# Side-chain changes in a minibinder against the OsmY BON domain

The target is a BON domain of osmotically-inducible protein Y (OsmY) from Escherichia coli. Its site is a largely helical surface, where alanines and a valine lie among charged and polar side chains.

Target sequence: DDSAITAKVKAALVDHDNIKSTDISVKTDQKVVTLSGFVESQAQAEEAVKVAKGVEGVTSVSDKLHVRD

Starting binder, 92 residues: DLRERQEKLLDKFIEKLKKLGFTIRMVDDDEDALYLVFRSKKDGRIFFIVLDGDRFILGSINGVIYVDEVNLDNPSFTLFYKDGRLEIRFNN

This is the structural model for those sequences.
Amino acid sequence: DDSAITAKVKAALVDHDNIKSTDISVKTDQKVVTLSGFVESQAQAEEAVKVAKGVEGVTSVSDKLHVRD
Amino acid sequence: DLRERQEKLLDKFIEKLKKLGFTIRMVDDDEDALYLVFRSKKDGRIFFIVLDGDRFILGSINGVIYVDEVNLDNPSFTLFYKDGRLEIRFNN
Repeated sequence: DDSAITAKVKAALVDHDNIKSTDISVKTDQKVVTLSGFVESQAQAEEAVKVAKGVEGVTSVSDKLHVRD
Repeated sequence: DLRERQEKLLDKFIEKLKKLGFTIRMVDDDEDALYLVFRSKKDGRIFFIVLDGDRFILGSINGVIYVDEVNLDNPSFTLFYKDGRLEIRFNN
């Protein structure tokens, strides 16, 4: 269920204090998660992708994140 | 309309969750659903609620806990939180 996957990813991002999850948009289509929006560093983007990939049911993650100036 | 009724129910969840000692961490939406993520002040556990049409989903980072259909026109529910377990019962 894509809605449940979206919610699990959002919750997992909230659980990671070093990620500002409110600047990240999460969309799921056929178990492919797209992360878009803004992060504060490339390391933060890599952590967000890693977190999303770890969620049960996720087939792949499409990284559309931008590092904020 | 449907989204307005979903939002009213979500506000009721938020009100009750705050009284049970939760912090609201995220309120979000997409075309299909409203999302609520919240964390217990007592033990740090994180849960979510999804309203997708009249479908209600309760879960945690470990997976889905409960799924039901809700009457958005006259929603009534009871929430209970003890020993890290969040339970909900919809009243008709």

All structures and binding outcomes here are computed, and none has been tested by experiment.

The binder lays a β-sheet across the site. Its Tyr35, Val37, Ile46 and Phe48 cover target Ala7, Ala11 and Val14, while its Asp28, Arg39 and Arg55 form salt bridges with target Lys10, Asp15 and Asp1, respectively. Each mutant is made from, and compared with, the best design so far, called the parent. Residues belong to the binder unless assigned to the target.

## The sheet over the target helix

For R25M+V50M, the predicted effect on binding is unfavorable. Met25 lies against target Val14 as arginine did. Val50 only grazes target Ser3 and Ala7, whereas the longer Met50 presses against target Ser3 and Ala4. The added packing does not explain the decline, and the parent stays.

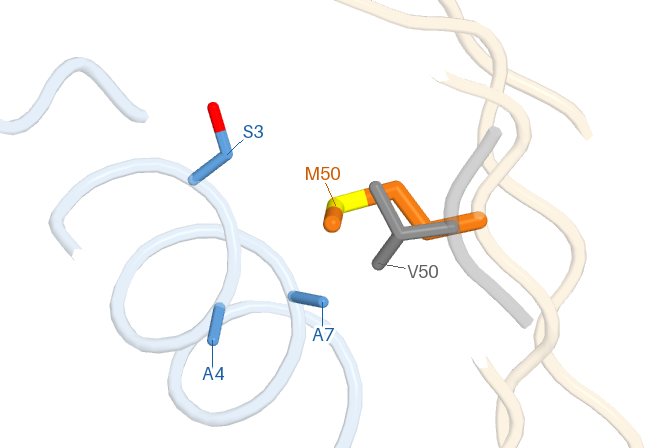
V50M beside target Ser3, Ala4 and Ala7, with the old side chain gray, the new one orange and target residues blue. In every panel, a dashed line is a polar contact in that particular model; the text goes by what most predictions agree on, which may be fewer bonds.

According to the prediction, E31D+I46T binds about as well as the parent, which is retained. Ile46 covers target Ala11, Val14 and Asp15; threonine keeps the first, loses the second and hydrogen-bonds to the third. The polar bond may offset the lost packing. Loop residue 31 has no lasting contact in either form.

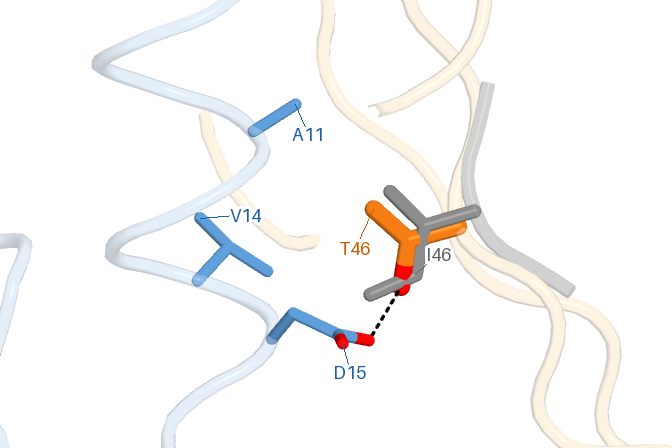
I46T with target Ala11, Val14 and Asp15.

E7K+R25K+I46V is expected to strengthen binding and becomes the parent. Lys25 and Val46 keep their predecessors' partners, and helix residue 7 stays off the target. Elsewhere, Asp30 gains a salt bridge to target Lys10, and Ile61 reaches target Asp15. Smaller side chains may let the sheet settle better, but no single change can be credited.

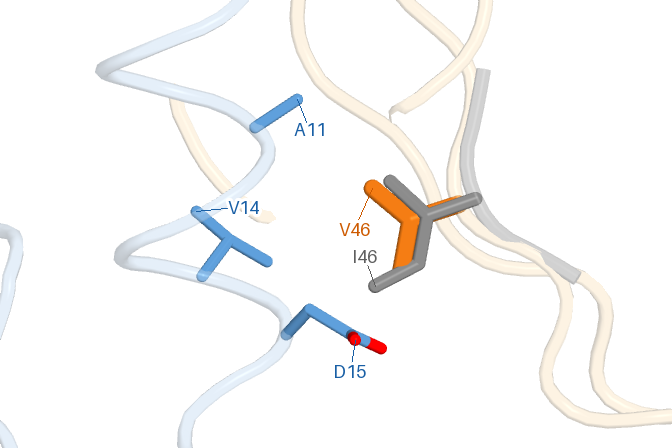
I46V with target Ala11, Val14 and Asp15.

In the model, Y35F+R55K likely has little effect on binding, so the parent stays. Phe35 covers target Ser3, Thr6, Ala7 and Lys10 just as tyrosine does, suggesting that the ring matters more than its hydroxyl. Lys55 gives up arginine's salt bridge to target Asp1 and hydrogen bond to target Ser3, with no evident net cost.

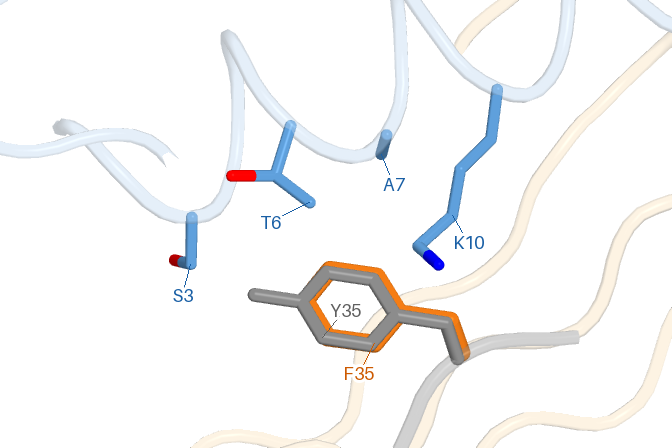
Y35F with target Ser3, Thr6, Ala7 and Lys10.

For K25E+V46T+I65L, the computed verdict is probably unfavorable, and the changes are dropped. Glu25 still meets target Val14 but brings negative charge toward a region bearing target Asp15 and Asp17. Thr46 again trades packing for a hydrogen bond, and residue 65 lies outside the interface. The bridge from Arg55 to target Asp1 also disappears.

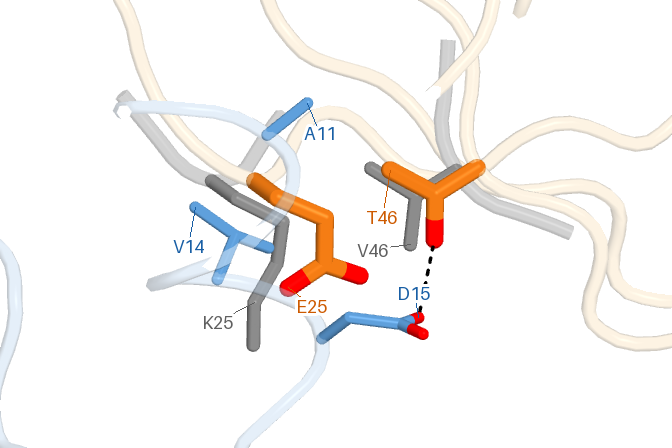
V46T and K25E with target Ala11, Val14 and Asp15.

## The supporting helix and the interface rim

The K7E+I88V mutant is predicted to bind much like the parent and is not adopted. Neither position holds a target contact. Asp30 loses its bridge to target Lys10, while Arg39 gains a hydrogen bond to the backbone of target Asp15. The result suggests that Lys7 contributes little to the earlier gain.

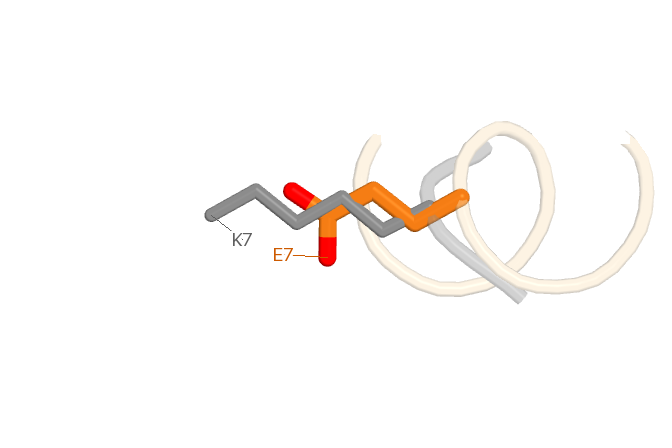
K7E, with no target residue near enough to draw.

K16E+D29A+S60T is expected to leave binding essentially unchanged, and the parent stands. Residues 16 and 29 do not engage the target, and residue 60 only brushes target Lys8 as either serine or threonine. Several contacts lapse elsewhere, including the Asp30 bridge, which again appears dispensable.

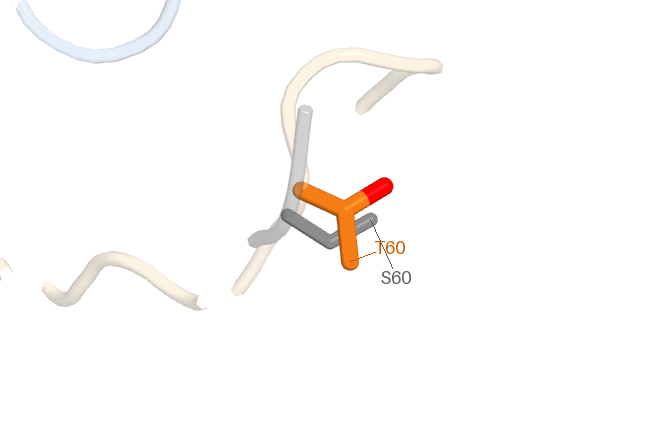
S60T, with no target residue close enough to show.

The model indicates that D43T+I61P enhances binding, and this mutant becomes the parent. Residue 61 keeps target Ala11 and exchanges target Asp15 for Ala12. Proline's compact ring suits these small alanines and may stiffen the loop. Thr43, also in a loop, makes no stable contact, though an indirect contribution remains possible.

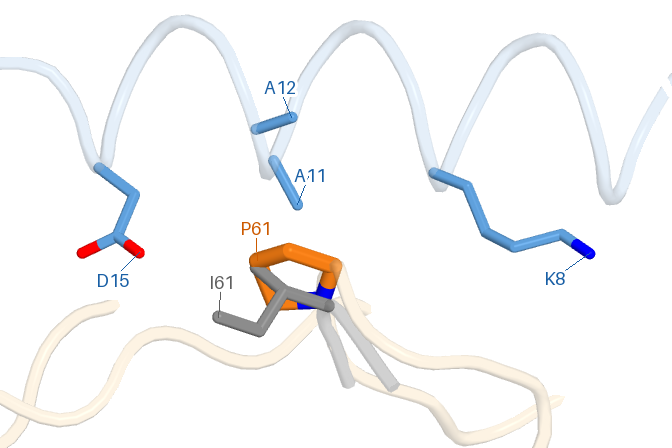
I61P with target Lys8, Ala11, Ala12 and Asp15.

For K25E+D32N+S60T, the predicted verdict is unfavorable, so the parent is kept. Glu25 holds target Val14, but residues 32 and 60 lose their marginal contacts, Val37 leaves target Lys10, and Pro61 leaves target Ala11. Both Glu25 mutants are consistent with repulsion from the acidic end of the site, although neither isolates it.

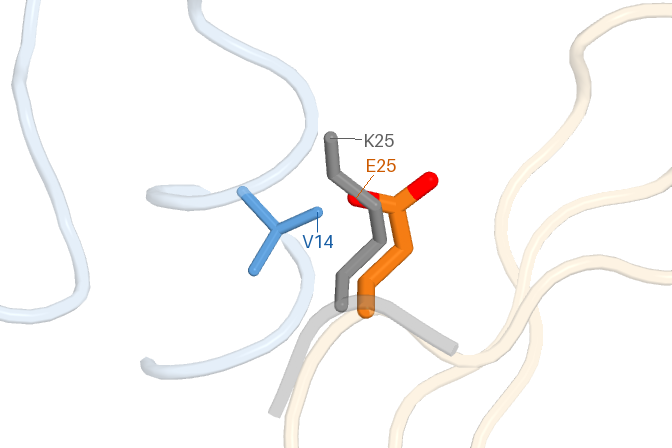
K25E beside target Val14.

## The central strands and neighboring loops

According to the prediction, V37W+R39N binds far worse than the parent and is set aside. Asn39 loses arginine's salt bridges to target Asp15 and Asp17 and its hydrogen bond to the backbone of target Val14. Trp37 gains packing and a backbone hydrogen bond at target Ala7 but abandons target Val14, and the binder shifts on the site. Excess bulk and lost charge pairing are both plausible causes.

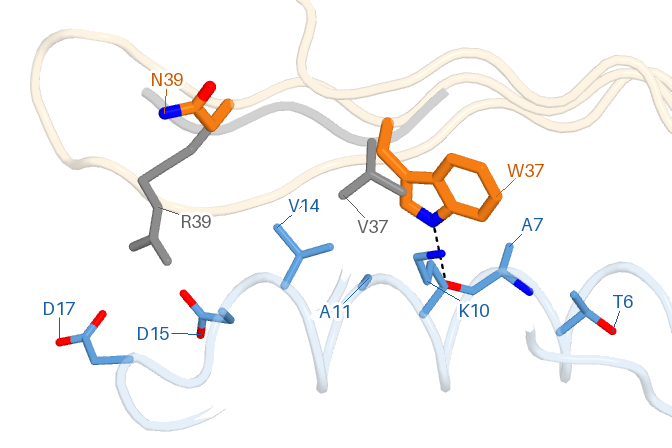
V37W and R39N with target Ala7, Lys10, Ala11, Val14, Asp15 and Asp17.

I14K+V46T+S60D is expected to weaken binding and is not carried forward. Thr46 once more releases target Val14 and hydrogen-bonds to target Asp15. Asp60 merely skims target Lys8 without forming a salt bridge. Lys14 has no steady partner on the target, though replacing a hydrophobic helix residue could disturb the binder's own fold.

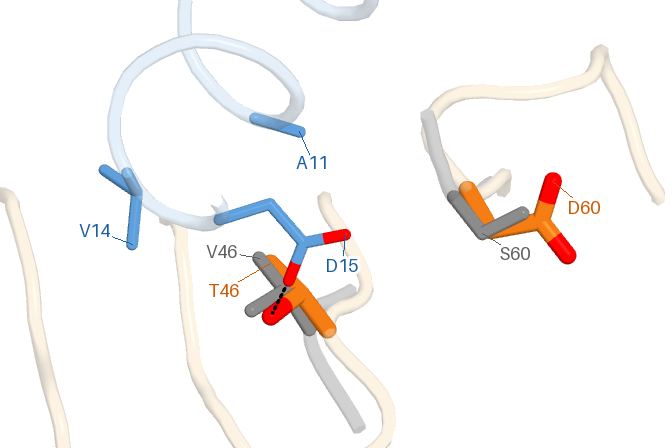
V46T and S60D with target Ala11, Val14 and Asp15.

In the model, Y35H+V37L+N62K sharply diminishes binding, and the parent remains. The smaller, more polar His35 hydrogen-bonds to target Lys10 but uncovers target Ser3 and Thr6. Leu37 retains valine's partners, and residue 62 loses a faint contact with target Glu56. Met26 and Asp28 also stop packing against target Lys10, so poorer coverage of this region may underlie the loss.

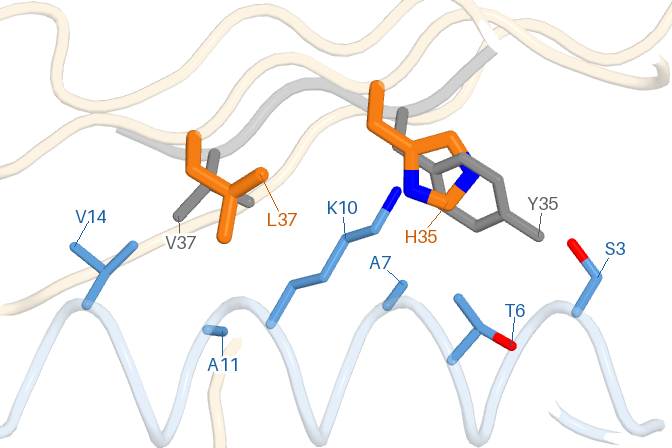
Y35H and V37L with target Ser3, Thr6, Ala7, Lys10, Ala11 and Val14.

For D1S+D32K+R85K, the computed verdict is slightly favorable, making it the parent. Residues 1 and 85 lie off the interface. Lys32 lightly touches target Asp2, whereas aspartate grazed target Ser3. Positive charge may suit the target's acidic N-terminal end, but no new salt bridge forms, and the one from Asp30 is lost.

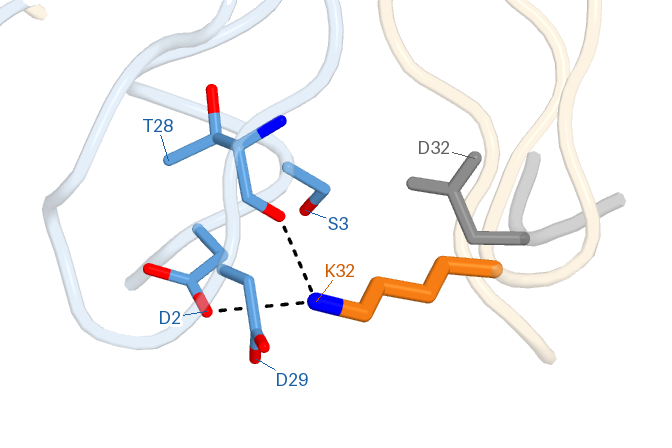
D32K with target Asp2, Ser3, Thr28 and Asp29.

The K32D+V37I+P61I mutant is predicted to bind slightly worse than the parent and is not kept. It reverses two adopted changes and enlarges residue 37, whose partners stay the same. Ile61 loses target Ala12, and Arg39 loses its hydrogen bond to the backbone of target Val14. New salt bridges from Asp30 and Glu31 to target Lys10 and Lys27 apparently do not compensate.

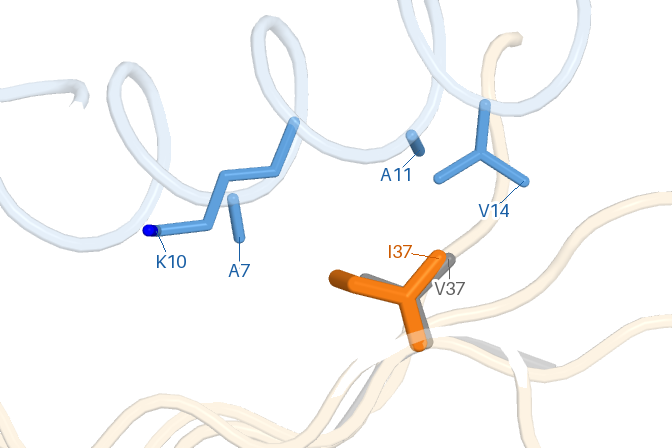
V37I with target Ala7, Lys10, Ala11 and Val14.

## The whole interface

The best design carries D1S+E7K+R25K+D32K+D43T+I46V+I61P+R85K. It is predicted to bind far better than the starting binder, with a confidently modelled interface.

Final sequence: SLRERQKKLLDKFIEKLKKLGFTIKMVDDDEKALYLVFRSKKTGRVFFIVLDGDRFILGSPNGVIYVDEVNLDNPSFTLFYKDGKLEIRFNN

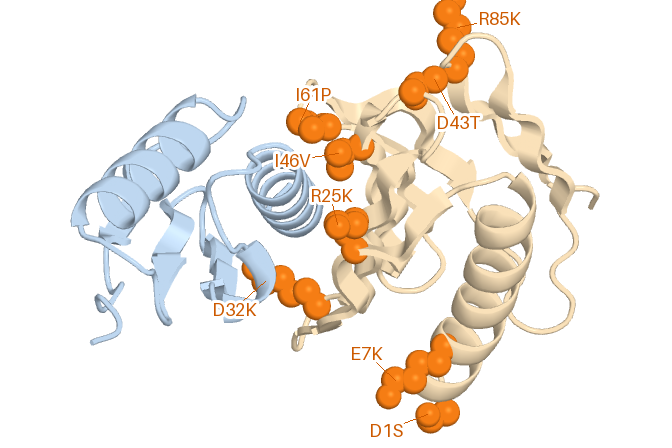
The final complex, with the target pale blue, the binder pale orange and side chains that differ from the start as orange spheres.

The predictions favor compact nonpolar side chains over target Ala11, Ala12 and Val14, supplied by valines at binder positions 37 and 46 and proline at 61. Aromatic rings at 35 (tyrosine or phenylalanine) and 48 cover the region around target Ala7. Complementary charges border this core: Arg39 pairs with target Asp15 and Asp17, Asp28 with target Lys10, and the apparently more replaceable Arg55 with target Asp1. Lysines at 25 and 32 accompany predicted gains, while Met26, Asp28, Phe48 and Asp52 make contacts but remain untested.

The predictions disfavor mutants that enlarge residue 37 or 50, remove Arg39, put histidine at 35, take the positive charge from 25, or replace Val46 with threonine. These changes all occur alongside others, so their individual costs are inferred.